# Nanobody variants against a Micrococcaceae N-acetyltransferase

Target, an N-acetyltransferase from Micrococcaceae (possibly a single domain): MSEDASTNVSMARRDDRKHYEGLVGVEPAVTITYLERPESVDFLHTETVEKFQGQGLATKLALFALADAVNRGKRIIPHCAFVADIVSSREEYEGKVDWPGTGA

Starting nanobody (VHH), numbered sequentially along the chain: QVKLQQSGGGLVQPGGSLRLSCAASESISNIHLKGWYRQAPGNQRELVATIARNGRTDYADSVKGRFTISRDNAKNTVYLQMNNLEPGDTAVYYCNLFARVSPPGTGQYWGQGTQVTVSS

The predicted pose of the binder on its target:
């Protein structure tokens, strides 16, 4: 564990901007764009700032965002591949995911 | 695969208006979610607006009341009407479609980007 800037990561939901965000210090590093519905959250797009790539920040933010959505009683609709891969590989999301396009 | 061609950007003064267009190579009437994102220099791409298959719209707070997303299924085109533009709206705008989602990530399509510049 380093005491460097990489340990100063904060994560939050910004509904005014329709994304979850991860900051290193005060610098934006990663976002996951979403839409909130009464019963679900659509996860649309994940993006990591180039200089912060390769540090696991997108995974940390995705786990934070998924936990937040589940704790608020929401079903997960993963449009973006990154979030989809995470939820498909973890048992704790089984039964909580609605795959986009299968609701026909 | 769906191909997207964007048009309608440009330079405008604050308070001005632009309409962005995104023409799809095939029918968009059954596409579940259509949207616009934008990216300013040095920033990450952020959501601007979405329109669902059933017509429901959603907007980022910063554009509510100023921007309107719409579609014309007969022309396979999604629009973003931008009114009362501010310098903070300066960005490259991208249209995005989620047509089909199994397997995940295979139904997402992006336009090439359209520059919008708002300067006094």
């Amino acid at each position: 564990m380093s005491e460097d800037a990489s340990t100063n990561v904060s994560m939050a939901r910004r509904d005014d901007r329709k994304h979850y965000e991860g900051l290193v210090g005060v610098e934006p590093a990663v976002t996951i764009t979403y839409l909130e519905r009464p019963e679900s959250v659509d996860f649309l797009h994940t993006e990591t700032v180039e200089k912060f790539q390769g540090q696991g920040l997108a995974t940390k933010l995705a786990l934070f965002a998924l936990a937040d959505a589940v704790n608020r009683g929401k079903r997960i609709i993963p449009h973006c591949a990154f979030v989809a891969d995470i939820v498909s590989s973890r048992e704790e999301y089984e039964g909580k995911v609605d795959w986009p396009g299968t609701g026909a | 695969q769906v191909k997207l061609q964007q048009s309608g950007g440009g330079l405008v003064q604050p308070g001005g208006s632009l309409r962005l267009s995104c023409a799809a190579s095939e029918s968009i009437s059954n596409i579940h979610l259509k949207g616009w994102y934008r990216q300013a220099p040095g920033n990450q791409r952020e959501l601007v607006a979405t329109i669902a298959r059933n017509g429901r719209t959603d907007y980022a707070d910063s554009v509510k009341g100023r921007f309107t997303i719409s579609r014309d299924n007969a022309k396979n085109t999604v629009y973003l009407q931008m009114n009362n533009l501010e310098p903070g709206d300066t960005a490259v705008y991208y249209c995005n479609l989620f047509a089909r989602v199994s397997p995940p990530g295979t139904g997402q399509y992006w336009g090439q980007g359209t520059q919008v510049t708002v300067s006094s």

All structures and binding effects described here are computed, and none is measured.

Variant 1. Asp58 to Asn in CDR2 is combined with Ser102 to Met in CDR3. Asp58 rests on target Leu35 and forms a salt bridge with target Arg37, while Ser102 makes no lasting contact. The pair is predicted to impair binding severely, and no reliable pose emerges. Neutral Asn cannot keep the salt bridge, a plausible cause, though Met102 may share the blame.

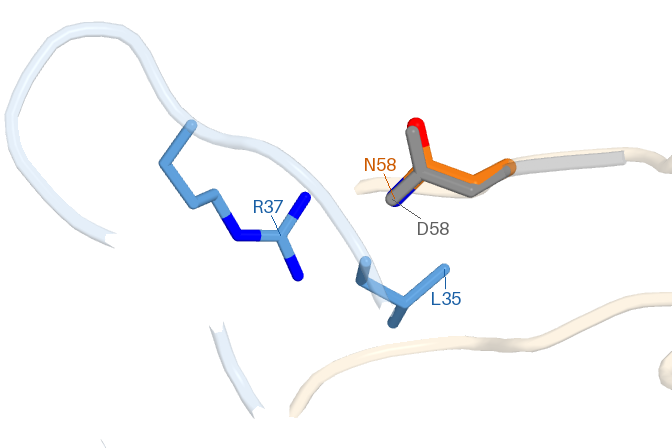
Asp58 to Asn, overlaid on the parent pose near target Leu35 and Arg37, with the old side chain gray, the new one orange and target residues blue. Each close-up shows one of several predicted models, with close polar atoms joined by dashes; the description keeps to bonds found in a majority of the models.

Variant 2. Arg56 to Gly in CDR2 comes with Val101 to Pro in CDR3. Arg56 lies against target Arg37 despite their like charges, and Val101 touches target Pro100. By the score the variant is inferior, and its placement is uncertain. Gly gives up the side-chain contact and Pro restricts the loop backbone, so either could be responsible.

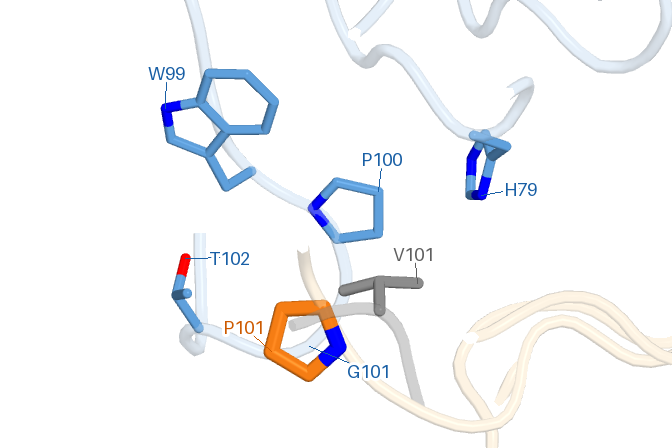
Val101 to Pro, with target His79, Trp99, Pro100, Gly101 and Thr102.

Variant 3. Pro104 to Trp alters a CDR3 residue that sits against target Ala84 and Trp99. The calculation disfavors it and yields no dependable pose. The large indole may not fit here, or the loop may rely on proline's rigidity.

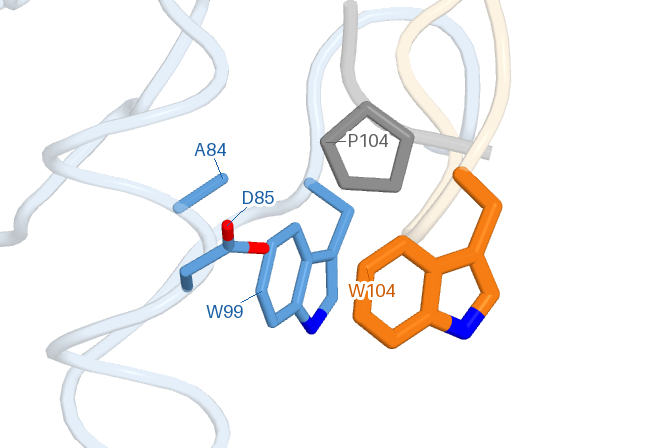
Pro104 to Trp, overlaid on the parent pose near target Ala84, Asp85 and Trp99.

Variant 4. Arg56 to Tyr, made alone, replaces the positive side chain lying against target Arg37. The result is far inferior by the score, with no well-defined complex. An aromatic ring can stack on arginine in principle, but this spot may need a slimmer, more flexible residue.

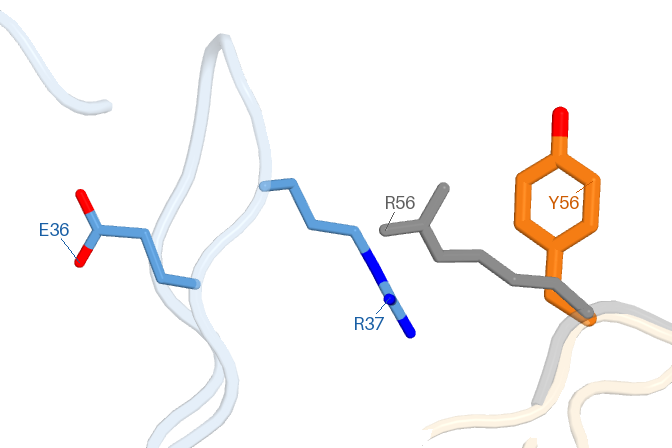
Arg56 to Tyr, overlaid on the parent pose near target Glu36 and Arg37.

Variant 5. Arg56 to Phe puts a ring without a hydroxyl at the same contact with target Arg37. It is strongly disfavored by the calculation, again without a reliable pose. The similar results for Tyr and Phe suggest that the ring itself is the difficulty.

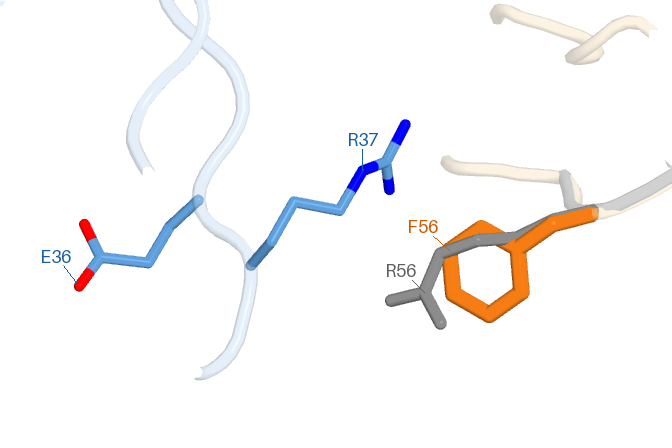
Arg56 to Phe, overlaid on the parent pose near target Glu36 and Arg37.

Variant 6. Tyr59 to Phe removes the hydroxyl from a CDR2 residue that only grazes target Lys18. The edit is predicted to improve binding, and this variant becomes the parent sequence. Phe59 is just as peripheral, while framework Gln44 and Leu47 lose touch with target Thr31 and Leu35, respectively. These contacts do not explain the gain.

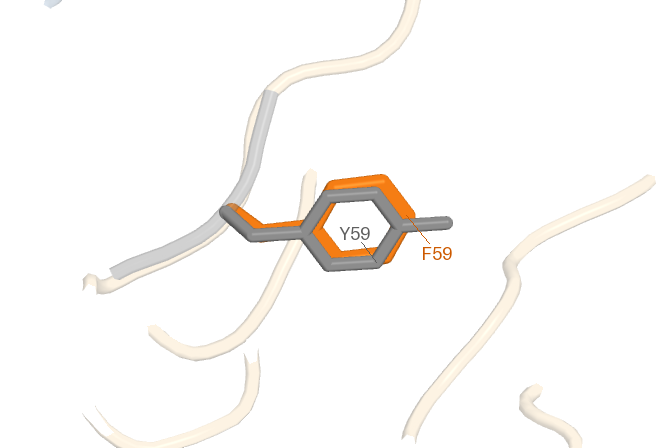
Tyr59 to Phe, with no target residue near enough to draw.

Variant 7. Phe98 to Asn and Gln108 to Val both fall in CDR3. Phe98 lies against target Leu44 and His79, while Gln108 brushes target Leu44, His45 and Cys80. The calculation favors the pair, and both edits enter the parent sequence. Asn98 retains the contact with His79, Val108 just reaches that residue, and nanobody Gln44 picks up target Val30 and Thr31. Smaller side chains may let the nanobody settle more closely, but neither edit can be credited alone.

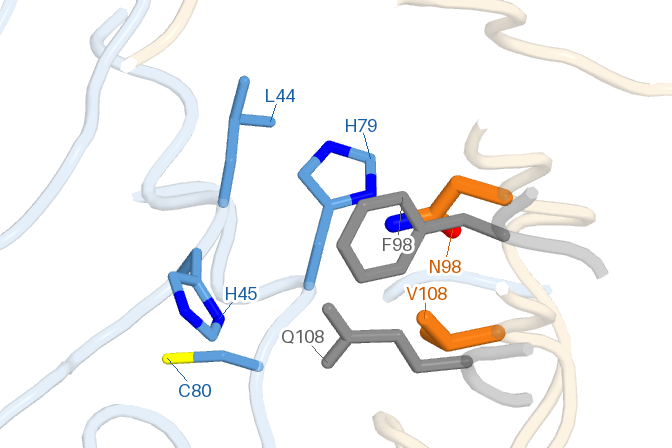
Phe98 to Asn and Gln108 to Val, with target Leu44, His45, His79 and Cys80.

Variant 8. Leu33 to Tyr in CDR1 is paired with Arg56 to Gln. Leu33 touches target Leu35 and Leu44, and Arg56 still adjoins target Arg37. This variant is superior by the score and is the next parent sequence. Tyr33 keeps both leucine contacts, extends to target Asp42 and His79, and hydrogen-bonds to target Arg37 and Asp42. Gln56 stays against Arg37 without the like charge. Nanobody Asn98 gains a hydrogen bond to the target Leu44 backbone and Pro103 meets target Trp99, though Gln44 and Pro104 leave target Thr31 and Ala84. Tyrosine seems suited to a nonpolar patch with a charged rim, and relief of repulsion may add to the gain.

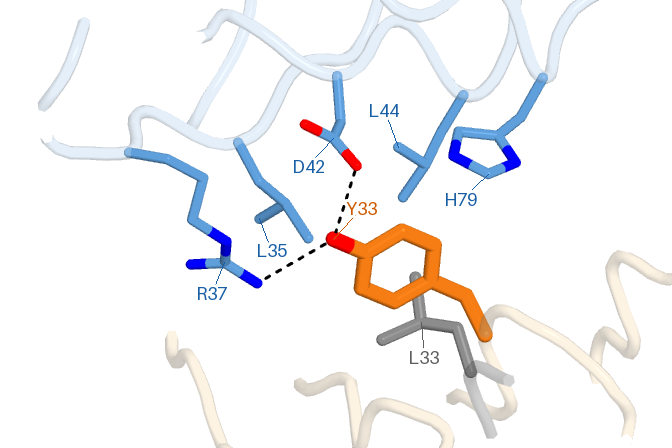
Leu33 to Tyr, with target Leu35, Arg37, Asp42, Leu44 and His79.

Variant 9. Gln56 to Arg restores the original residue where Gln touches target Arg37. The calculation disfavors the reversal, so Gln stays. Arg56 makes the same contact but brings two positive charges together again, and nanobody Pro103 loses target Trp99. This single edit shows that Gln56 contributes in its own right, probably by avoiding repulsion.

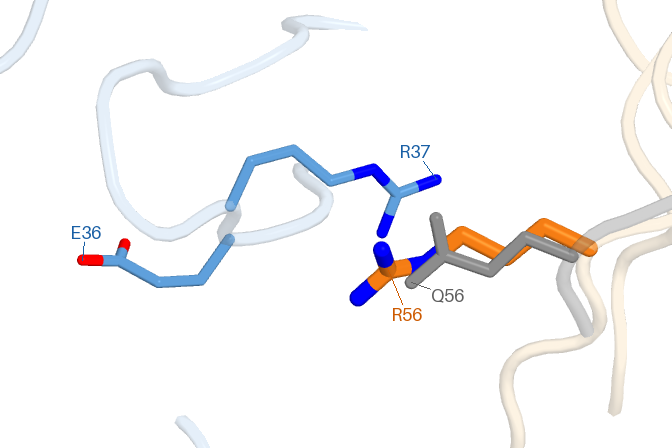
Gln56 to Arg, with target Glu36 and Arg37.

Variant 10. Tyr33 to Leu and Asn98 to Phe return to starting residues. In the parent sequence, Tyr33 spans the target's Leu35 and Leu44 patch and bonds to Arg37 and Asp42, while Asn98 touches target His79 and hydrogen-bonds to the backbones of Leu44 and His79. Together the edits are predicted to impair binding greatly. Leu33 reaches only the target leucines, and Phe98 rests on Leu44 and His79. Elsewhere, nanobody Arg45 loses a salt bridge to target Glu47, and Pro104 regains target Ala84 and Trp99. Nonpolar contact apparently cannot replace the lost hydrogen bonds, though each edit's share is unknown.

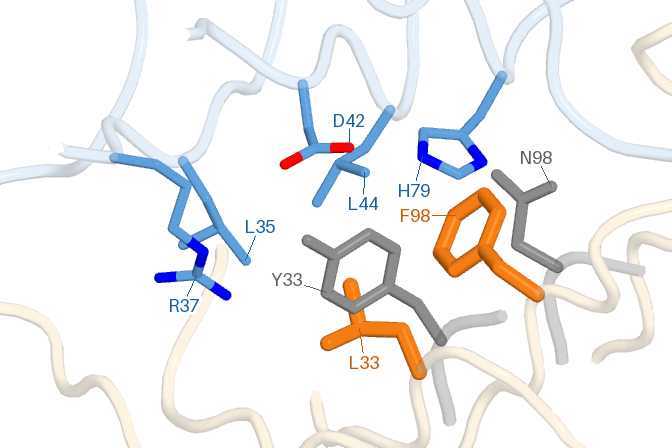
Tyr33 to Leu and Asn98 to Phe, with target Leu35, Arg37, Asp42, Leu44 and His79.

Variant 11. Thr106 to Val changes a CDR3 residue with no persistent target contact. The score is essentially unchanged, and the parent sequence keeps Thr. Val106 also stays clear of the target, which probably explains the indifference. Nanobody Pro103 loses target Trp99 at no evident cost.

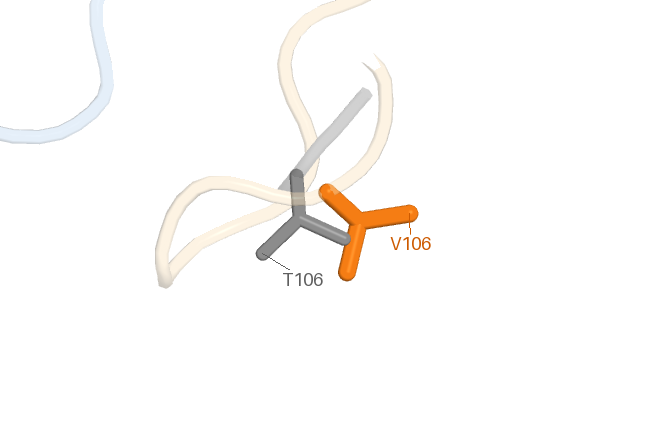
Thr106 to Val, with no target residue within drawing range.

Variant 12. Asn98 to Asp accompanies Pro104 to Arg. Asn98 hydrogen-bonds to the backbones of target Leu44 and His79, whereas Pro104 now has no stable contact. The calculation disfavors this pair heavily and cannot place it with confidence. Asp lacks the amide hydrogen-bond donor of Asn and would put a charge against the target backbone. Losing the proline could also unsettle CDR3.

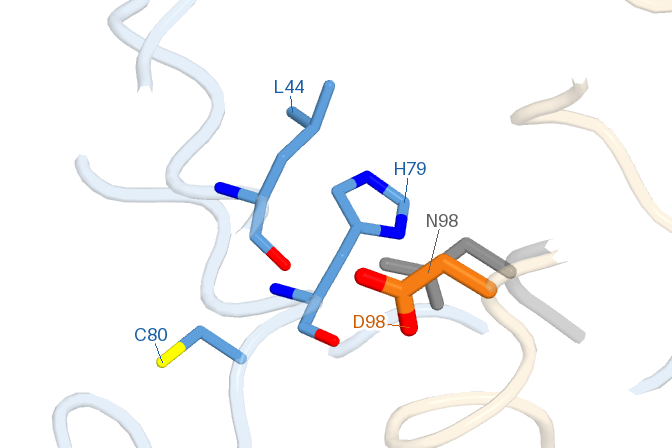
Asn98 to Asp, overlaid on the parent pose near target Leu44, His79 and Cys80.

Variant 13. Lys34 to Arg keeps the charge of a CDR1 residue that has no regular contact with the target. The variant is superior by the score and becomes the parent sequence. Arg34 makes no lasting contact either, so the interface offers no direct explanation. An effect on the neighboring nanobody Tyr33 is only a guess.

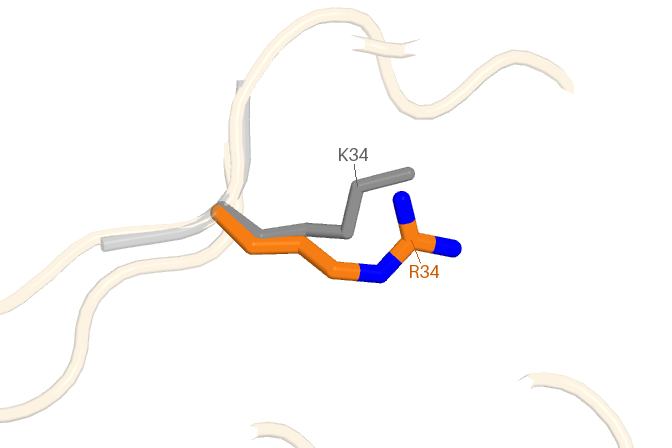
Lys34 to Arg, with no target residue close enough to show.

Variant 14. His32 to Ile and Tyr33 to Phe are adjacent in CDR1. His32 touches target His79 and Pro100, and Tyr33 covers the leucine patch while bonding to target Arg37 and Asp42. Binding is predicted to be badly impaired, and no reliable pose is found. Phe lacks the hydroxyl for those bonds, a likely cost, but Ile32 may matter too.

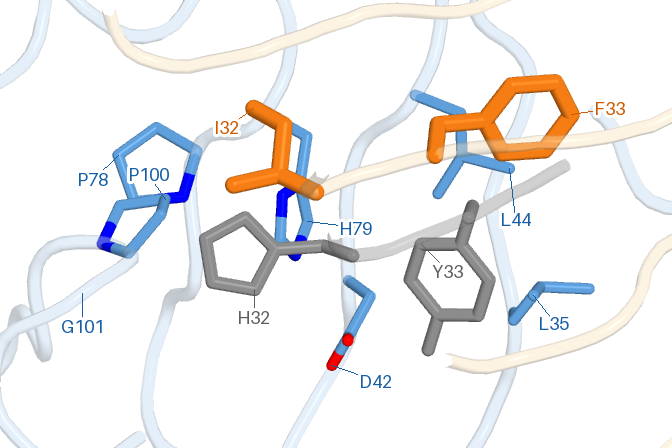
His32 to Ile and Tyr33 to Phe, overlaid on the parent pose near target Leu35, Asp42, Leu44, Pro78, His79, Pro100 and Gly101.

Variant 15. Asp58 to Ile is combined with Asn98 to Asp. Asp58 touches target Leu35 and pairs with target Arg37, while Asn98 bonds to the backbones of target Leu44 and His79. The variant is far inferior by the score, and its pose is unresolved. Ile cannot form the salt bridge, and Asp lacks the amide donor. This agrees with variants 1 and 12, although none of them isolates either position.

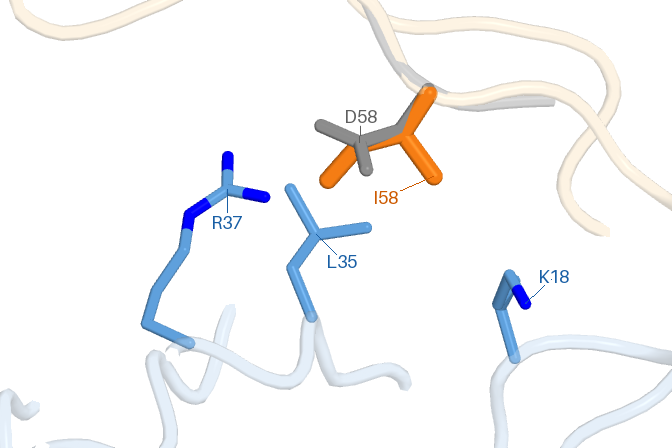
Asp58 to Ile, overlaid on the parent pose near target Lys18, Leu35 and Arg37.

Variant 16. Tyr33 to Gln, made alone, replaces the ring that covers target Leu35 and Leu44 and the hydroxyl that reaches target Arg37 and Asp42. The calculation strongly disfavors it. Gln33 only skims these residues, the nanobody shifts, and its Asn98 loses the backbone hydrogen bonds to target Leu44 and His79. Polarity alone seems insufficient, and the ring probably helps hold the surrounding interface in place.

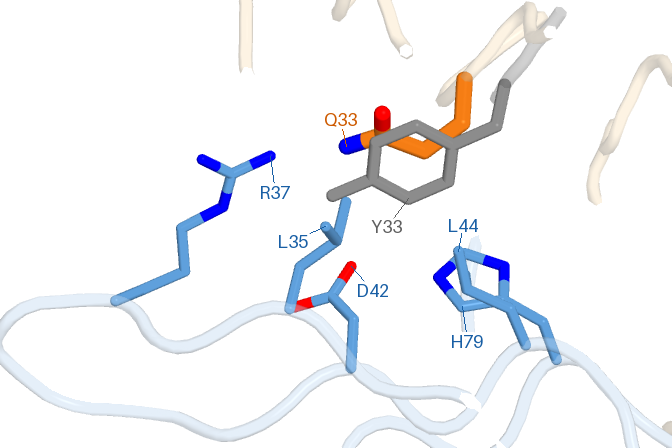
Tyr33 to Gln, with target Leu35, Arg37, Asp42, Leu44 and His79.

Variant 17. His32 to Ala comes with Tyr33 to Lys. His32 rests on target His79 and Pro100, and Tyr33 joins the leucine patch to target Arg37 and Asp42. These edits are predicted to impair binding sharply, leaving no trustworthy pose. Lys might pair with Asp42, but it would bring positive charge near Arg37 and cover the leucines poorly. Ala32 also gives up a ring, so the cause may be shared.

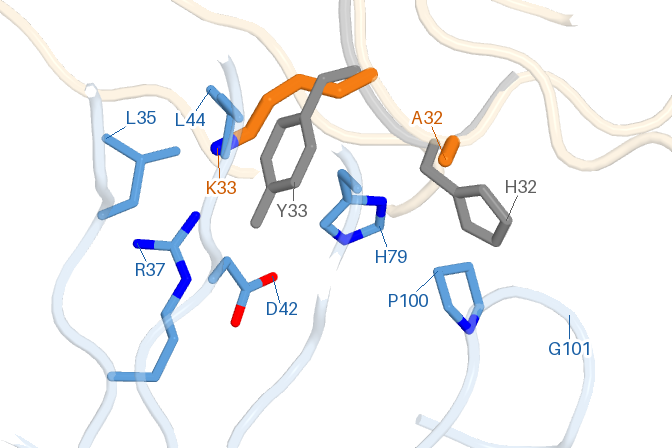
His32 to Ala and Tyr33 to Lys, overlaid on the parent pose near target Leu35, Arg37, Asp42, Leu44, His79, Pro100 and Gly101.

The best design is variant 13, which is far superior to the start by the score and has a confidently predicted interface. It carries Leu33 to Tyr, Lys34 to Arg, Arg56 to Gln, Tyr59 to Phe, Phe98 to Asn and Gln108 to Val.

Final nanobody: QVKLQQSGGGLVQPGGSLRLSCAASESISNIHYRGWYRQAPGNQRELVATIARNGQTDFADSVKGRFTISRDNAKNTVYLQMNNLEPGDTAVYYCNLNARVSPPGTGVYWGQGTQVTVSS

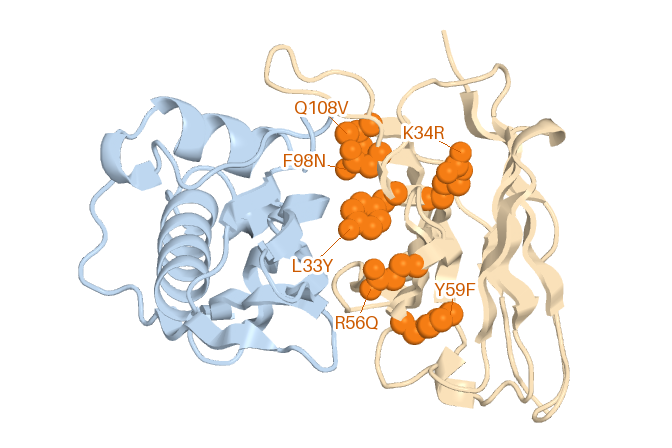
The final complex, with the target pale blue, the nanobody pale orange and side chains that differ from the start as orange spheres.

Against this target, the predictions favor covering its Leu35 and Leu44 while satisfying the polar groups around them. Tyr at nanobody position 33 does both, with a ring for the leucines and a hydroxyl for target Arg37 and Asp42. Beside that arginine, the favored nanobody residues are a neutral, flexible Gln56 and an acidic Asp58. Nanobody Asn98 supplies an amide for the backbone of target Leu44 and His79, and His32 rests on target His79 and Pro100. The evidence for positions 32, 58 and 98 comes only from paired edits.

The modelled interface also uses the nanobody framework, which no variant tests: Arg45 and Glu46 pair with target Glu47 and Arg17, and Tyr37, Leu47 and Trp110 lie over target Thr33 and His45. Nanobody Phe59 and Arg34 are favored for reasons the contacts leave open. The predictions argue against an aromatic ring or positive charge at nanobody position 56, Trp at 104 and replacing Tyr33, and more tentatively against removing the charge at 58 or introducing Asp at 98.